# Shaping a minibinder against a Selenomonas flavin reductase-like protein

A loop tryptophan was the landmark of this site, its broad ring lying among several lysines, with a pair of arginines further along the surface. The target was a flavin reductase-like domain-containing protein from an unclassified Selenomonas. All structures and outcomes here were computed predictions, and none was checked by experiment.

Target sequence: MDIQDFQTHPFTKFDKEWALLTAGVEGDFNSMTISWGGMGTMWNKPVVFLVVRPVRYTYEFMGRHDEITVSFYDDKYKKALGVFGSKSGRDIDKAKEAGLMPKALSAGVTYDEAKETIVCRKLFMQQLDKDSFPELALQFYNGEENPAHYLVIAEVTDIIA

Starting binder, 77 residues: QELTIEDYVDLLLEMADNPEEFDPEPPGMTVDEQERLRALSPEEREEARAEARSEPEGSDLENQEIAIEILKRIINR

Modelled complex:
């Protein structure tokens, strides 16, 4: 689809639909469930804004691949997204457990069941500075098990719907 | 098979118990709230499910919000 024709409700797309964040390529990828994110324009490119904690397994894949997809699903797949969010790809084949079929793209991996896939290339990844957090954010970053997210900015190169 | 309010209660509890690859934390929850969800007894979890079953179903967005509200009320007693 033409990227300029993509329409969404910006404050419910991530928050209520959720998404799978998939980092990597065929043969070396992992997915996680996300509910925070944004879309817009930066550096004169269409981009997604994503966050990931460095303790997530998918973080390791983002460290060695620039290929990222953000895929959205009909509500009937929410339980499948629950599997991706509550299991580690270190321990199981999450796609098989969730009943979703991986689909290799020319740049990255998505799933056949996705109603929309945003195909991205990572441009920027830097940890949020915890000294700059507003007070409301502190409730998400208490303890060593809850380190500050990395902000990821990725160029949108295609949208498959 | 759209999710019921009870389905969302179960899903949020499972994610709180197993926060391996959901980022950020279960929707609408802080880290402290997630920890309190993990500490809920089987009886308190069943209370949440029973309350969810008694609520009128709405859109997916409404069902998700009602499930969050039920769980927050129980953990804040």
């Amino acid at each position: 689809m033409d990227i300029q024709d993509f329409q969404t409700h910006p404050f419910t797309k991530f928050d209520k639909e959720w998404a799978l964040l998939t980092a990597g390529v065929e043969g070396d990828f992992n997915s996680m469930t996300i509910s925070w994110g944004g879309m817009g324009t930066m550096w004169n490119k269409p981009v997604v804004f994503l966050v990931v904690r460095p303790v997530r397994y998918t973080y390791e894949f983002m460290g060695r691949h620039d290929e990222i997809t953000v895929s959205f699903y009909d509500d009937k797949y929410k339980k499948a997204l629950g599997v991706f969010g509550s299991k580690s790809g270190r321990d199981i084949d999450k796609a098989k457990e969730a009943g979703l079929m991986p689909k290799a793209l020319s740049a990255g991996v998505t799933y056949d069941e996705a109603k929309e896939t945003i195909v991205c290339r990572k441009l920027f990844m830097q940890q949020l500075d915890k000294d700059s957090f507003p007070e409301l954010a502190l409730q998400f970053y208490n303890g060593e098990e809850n380190p500050a997210h990395y902000l990821v900015i990725a160029e949108v190169t295609d949208i498959i719907a | 098979q759209e999710l019921t309010i009870e389905d969302y209660v179960d899903l949020l509890l499972e994610m709180a118990d197993n926060p391996e690859e959901f980022d950020p934390e279960p929707p609408g929850m802080t880290v402290d709230e997630q920890e309190r969800l993990r500490a809920l007894s089987p009886e308190e979890r069943e209370e949440a499910r029973a309350e969810a079953r008694s609520e009128p179903e709405g859109s997916d967005l409404e069902n998700q919000e009602i499930a969050i509200e039920i769980l927050k009320r129980i953990i804040n007693r």

Each trial made replacements in the binder's parent sequence, the best design up to that point.

## Trial 1: E65A

Binder E65, in helix 4, packed against target K16 and formed a salt bridge with it. With E65A, the predicted affinity fell. Alanine made no steady contact, and binder Y8 and Q64 lost touch with target W18, so the charge pair may have steadied the surrounding patch.

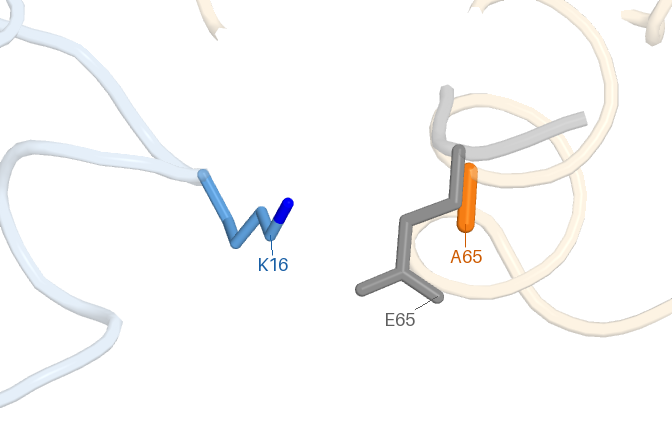
E65A beside target K16, with the old side chain gray, the new one orange and target residues blue. Throughout, dashed lines are the polar contacts of just the one model drawn; the text follows the consensus of the predictions, so the two can differ.

## Trial 2: Y8F

Binder Y8, in helix 1, lay against target W18 and hydrogen-bonded to K78. Y8F left the predicted affinity greatly diminished. No reliable bound arrangement emerged. Since phenylalanine lacks only the hydroxyl, the bond to K78 probably helped locate the helix.

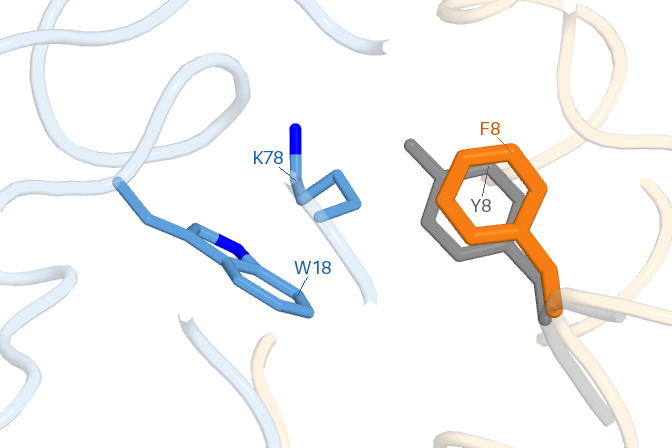
Y8F with target W18 and K78.

## Trial 3: L11D

Binder L11, one turn along, also rested on target W18. Set against the parent sequence, L11D was predicted to bind far worse. The binder could not be placed with confidence, plausibly because a carboxylate is costly to bury against an indole ring.

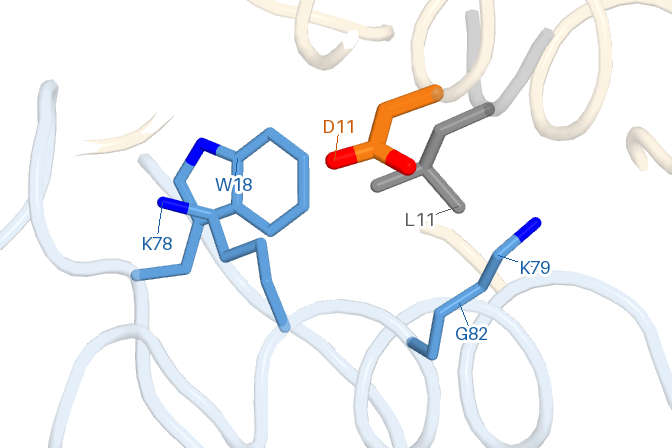
L11D with target W18, K78, K79 and G82.

## Trial 4: Q1L/E21D

Binder Q1 only grazed target K76. Binder E21, in a loop, hydrogen-bonded to target N30, T58 and nearby backbone, and paired with K94. According to the model, Q1L/E21D probably lowered affinity. L1 remained peripheral, while D21 merely brushed target F84, G85, K87 and S88. Aspartate seemed too short to reach the glutamate's partners, although neither replacement was tested alone.

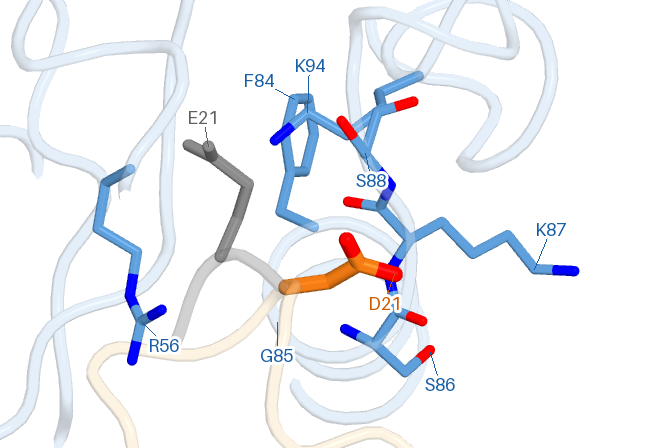
E21D among target R56, F84 to S88 and K94.

## Trial 5: L61E

Binder L61, in helix 4, leaned on target K16. Predicted affinity with L61E did not depart appreciably from that of the parent sequence, which was kept. Glutamate still packed on K16 but formed no salt bridge, suggesting that the position had little need for either bulk hydrophobicity or charge.

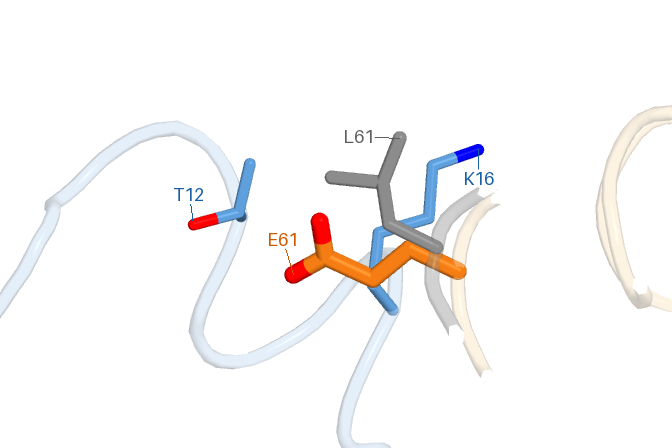
L61E near target T12 and K16.

## Trial 6: F22S/L61A

Binder F22 packed against target W18, T33, S35 and G85, with its backbone bonded to R56 and G85. Binder L61 touched target K16. The predicted effect of F22S/L61A was strongly beneficial, and this became the parent sequence.

S22 kept the backbone bonds and the G85 packing but gave up the other contacts. A61 still touched target K16, and binder L11 now reached target G82. Shedding the ring may have let the loop settle more comfortably, but the gain could not be assigned to either replacement.

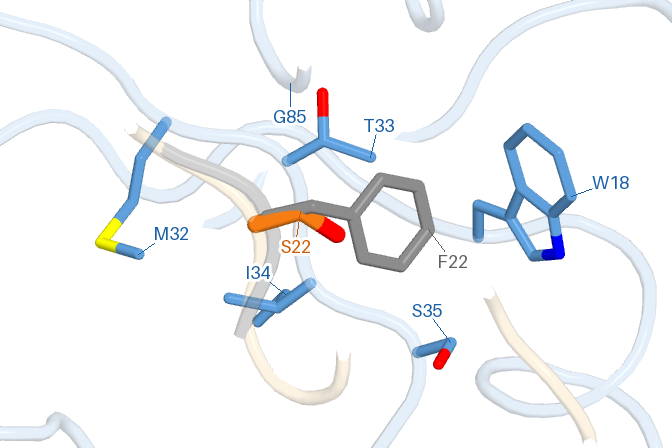
F22S with target W18, M32 to S35 and G85.

## Trial 7: E20A/S22N

Binder E20 lay along target S86, K87 and S88, while binder S22 held target R56 and G85 through its backbone. With E20A/S22N, the predicted affinity stayed about where it was, and the pair was not kept. A20 still touched K87 and S88, and N22 preserved the backbone bonds, which apparently did not depend on serine.

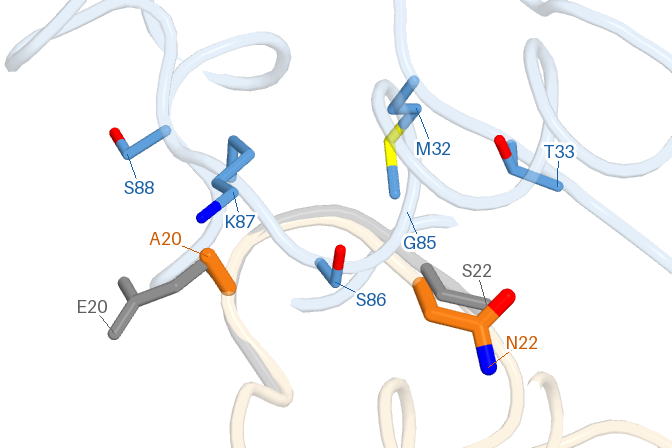
E20A and S22N with target M32, T33 and G85 to S88.

## Trial 8: L3Q

Binder L3, ahead of helix 1, packed on target K78 and K79. L3Q essentially retained the predicted affinity and was not adopted. Glutamine kept that packing and added a hydrogen bond to the backbone of target D75. At a presumably exposed edge, such a bond may only replace one to water.

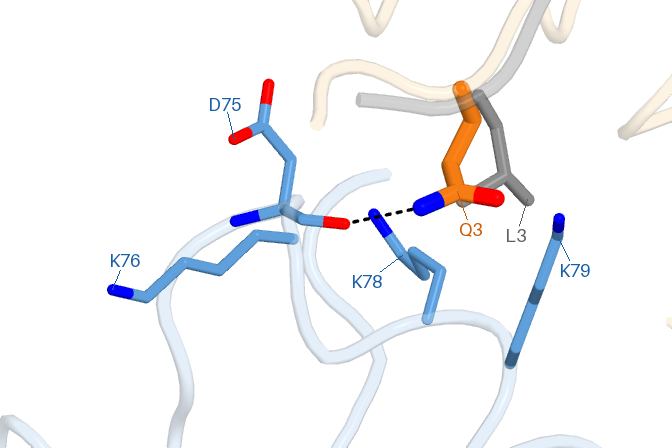
L3Q with target D75, K76, K78 and K79.

## Trial 9: M15S/E21T

Binder M15, in helix 1, covered target W18, and binder E21 held its network around target N30, T58 and K94. Compared with the parent sequence, M15S/E21T was far worse in predicted binding. S15 left W18, while T21 bonded to the backbone of target S86 and lay against K87 and S88. The salt bridge from binder D7 to target K79 also vanished. Lost hydrophobic cover and lost polar anchoring could both have contributed.

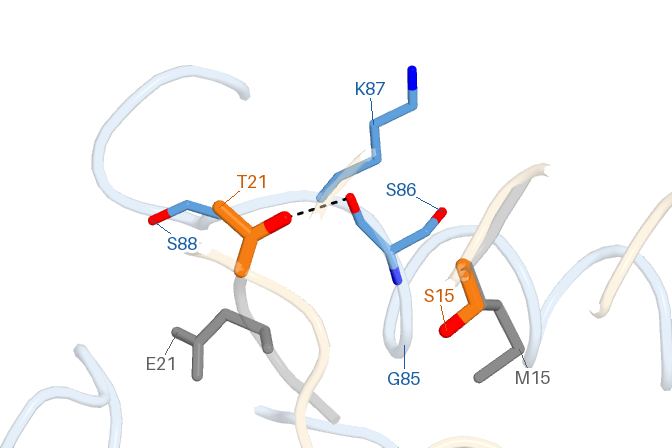
E21T and M15S near target G85 to S88, with the old binder laid onto the new pose.

## Trial 10: E20G/P27R

Binder E20 rested on target S86 to S88, and binder P27, later in the loop, on target W18 and S35. The model suggested that E20G/P27R weakened binding. G20 only skimmed target R56, R27 found no stable partner, and binder E21 lost its backbone bond to target T33. Introducing glycine and removing proline could each loosen the loop, and their effects were not separated.

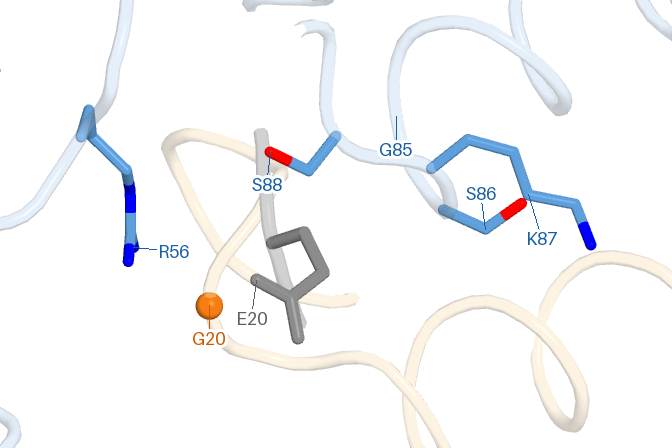
E20G with target R56 and G85 to S88.

## Trial 11: E25A

Binder E25 had begun in salt bridges with target R53 and R56, but by now made only glancing contact with R56. E25A brought a predicted improvement and became the parent sequence. Alanine had no steady partner. Elsewhere, binder E21 packed on target G85, and binder E35 no longer sat close to the like-charged target E145. The benefit may therefore have been indirect, through a small adjustment of the pose.

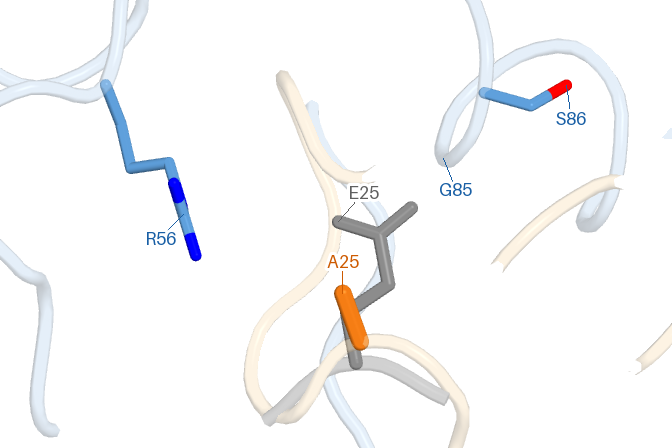
E25A near target R56, G85 and S86.

## Trial 12: N18S

Binder N18, just past helix 1, touched target S86. Little or no effect on affinity was predicted for N18S, and the parent sequence stood. Serine made the same contact, so the amide seemed dispensable.

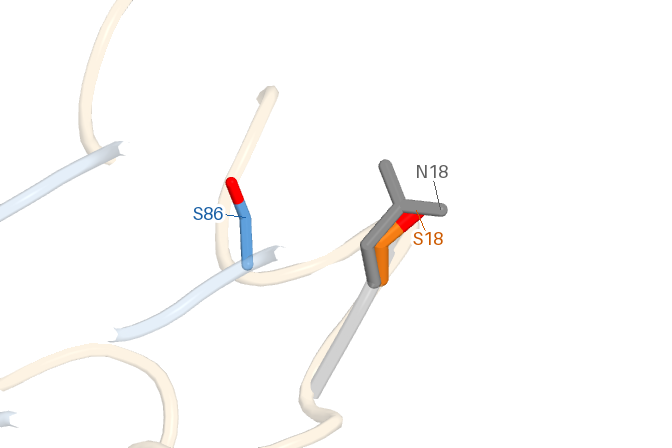
N18S beside target S86.

## Trial 13: L3F/E35D

Binder L3 packed on target K78 and K79, while binder E35, in helix 2, scarcely reached target N142. With L3F/E35D, the predicted affinity dropped. F3 kept both lysine contacts and D35 had no steady partner, but binder D7 lost its salt bridge to target K79. The ring may have crowded that pair, or aspartate may have weakened helix 2.

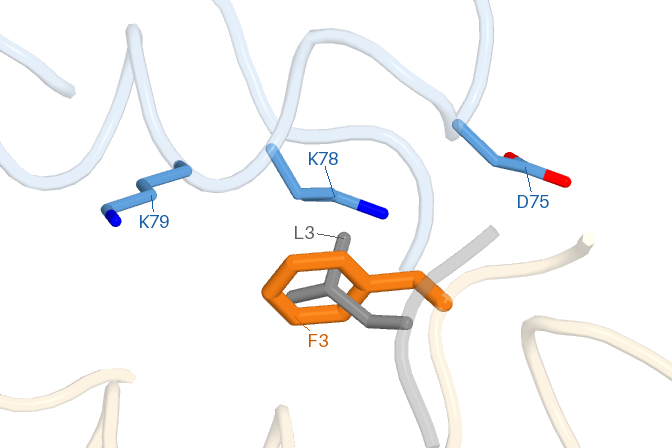
L3F with target D75, K78 and K79.

## Trial 14: D23G

Binder D23, in the loop, formed salt bridges with target R53 and R56, hydrogen-bonded to H149, and paired its backbone with T33 and S35. D23G left the predicted affinity far below that of the parent sequence. Glycine made only a backbone bond to target R56, and binder E21 lost part of its own network. The aspartate probably both balanced the arginines and held the loop in register.

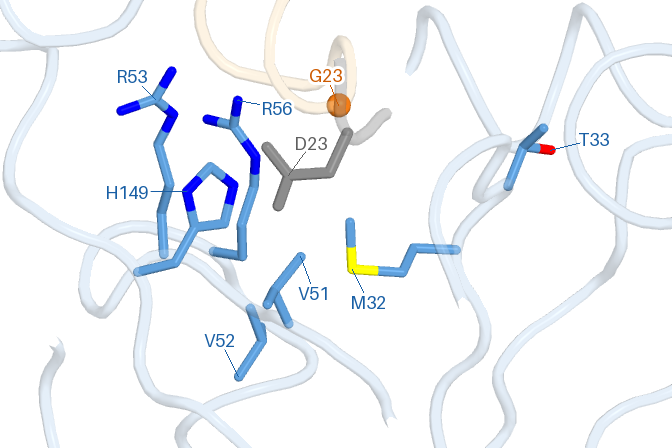
D23G with target M32, T33, V51 to R53, R56 and H149.

## Trial 15: L11Y/T30Y

Binder L11 sat among target W18, K78 and G82, and binder T30, ahead of helix 2, lay on target Q139 and F140. Against the parent sequence, L11Y/T30Y was predicted to be much worse. Y30 kept its partners, but Y11 lost target K78, and binder D7 again parted from target K79. An oversized ring at position 11 may have displaced helix 1, though T30Y could have shared the blame.

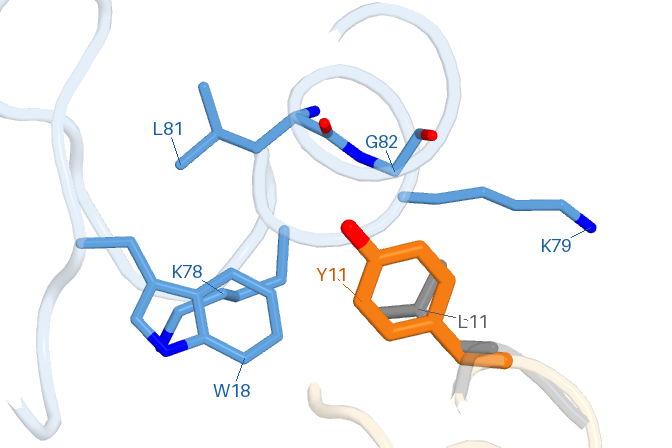
L11Y with target W18, K78, K79, L81 and G82.

## Trial 16: E21T

Binder E21 still engaged target N30, T58 and K94. In the model, E21T on its own probably reduced affinity. Threonine lay against target S86 to S88 and bonded to R56 through its backbone, abandoning the original network. Like aspartate, it apparently lacked the reach. The loss was smaller than with M15S/E21T, hinting that binder M15 also mattered, although the parent sequences differed.

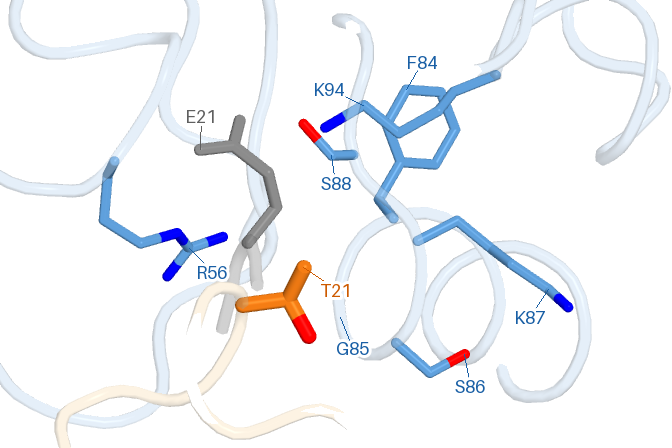
E21T among target R56, F84 to S88 and K94.

## Trial 17: N18F

Binder N18 was again touching only target S86. N18F showed no real departure in predicted affinity and was not kept. The ring found no additional partner, which, together with N18S, suggested a permissive edge position.

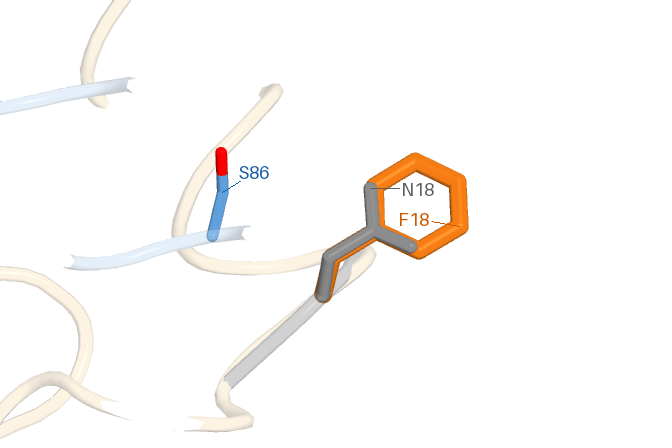
N18F beside target S86.

## The final design

The best design carried F22S, E25A and L61A. It was predicted to bind far better than the starting binder, with a confidently modelled interface.

Final binder: QELTIEDYVDLLLEMADNPEESDPAPPGMTVDEQERLRALSPEEREEARAEARSEPEGSDAENQEIAIEILKRIINR

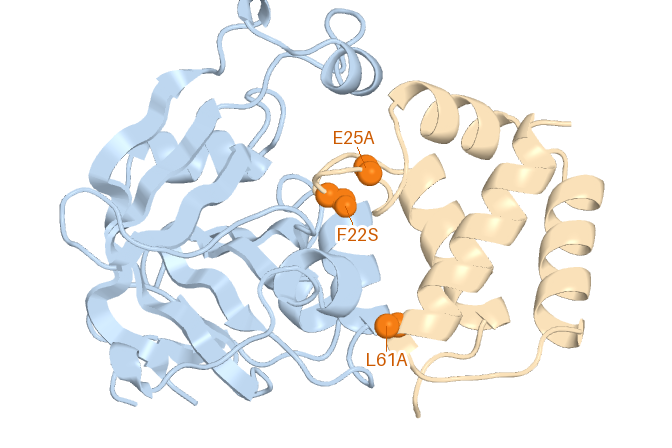
The whole final complex, with the target pale blue, the binder pale orange and side chains that differ from the start as orange spheres.

## What this target wants

The predictions favored two acidic anchors in the binder's loop: a glutamate at 21, long enough to reach target N30, T58 and K94, and an aspartate at 23 facing target R53 and R56. Around target W18, they favored tyrosine at binder position 8, with its hydroxyl available to target K78, leucine at 11, and probably methionine at 15. They also favored glutamate at binder 65 opposite target K16.

Small side chains at binder 22 and 61 were favored as a pair, as was alanine at 25. Binder positions 18 and 61 tolerated varied chemistry, and position 3 accepted glutamine.

The predictions argued against shortening either acidic anchor or putting an aspartate at binder 11 beside target W18. Less directly, they discouraged loosening the loop or adding aromatic bulk at binder 3 or 11, where weaker predicted binding came with loss of the salt bridge between binder D7 and target K79.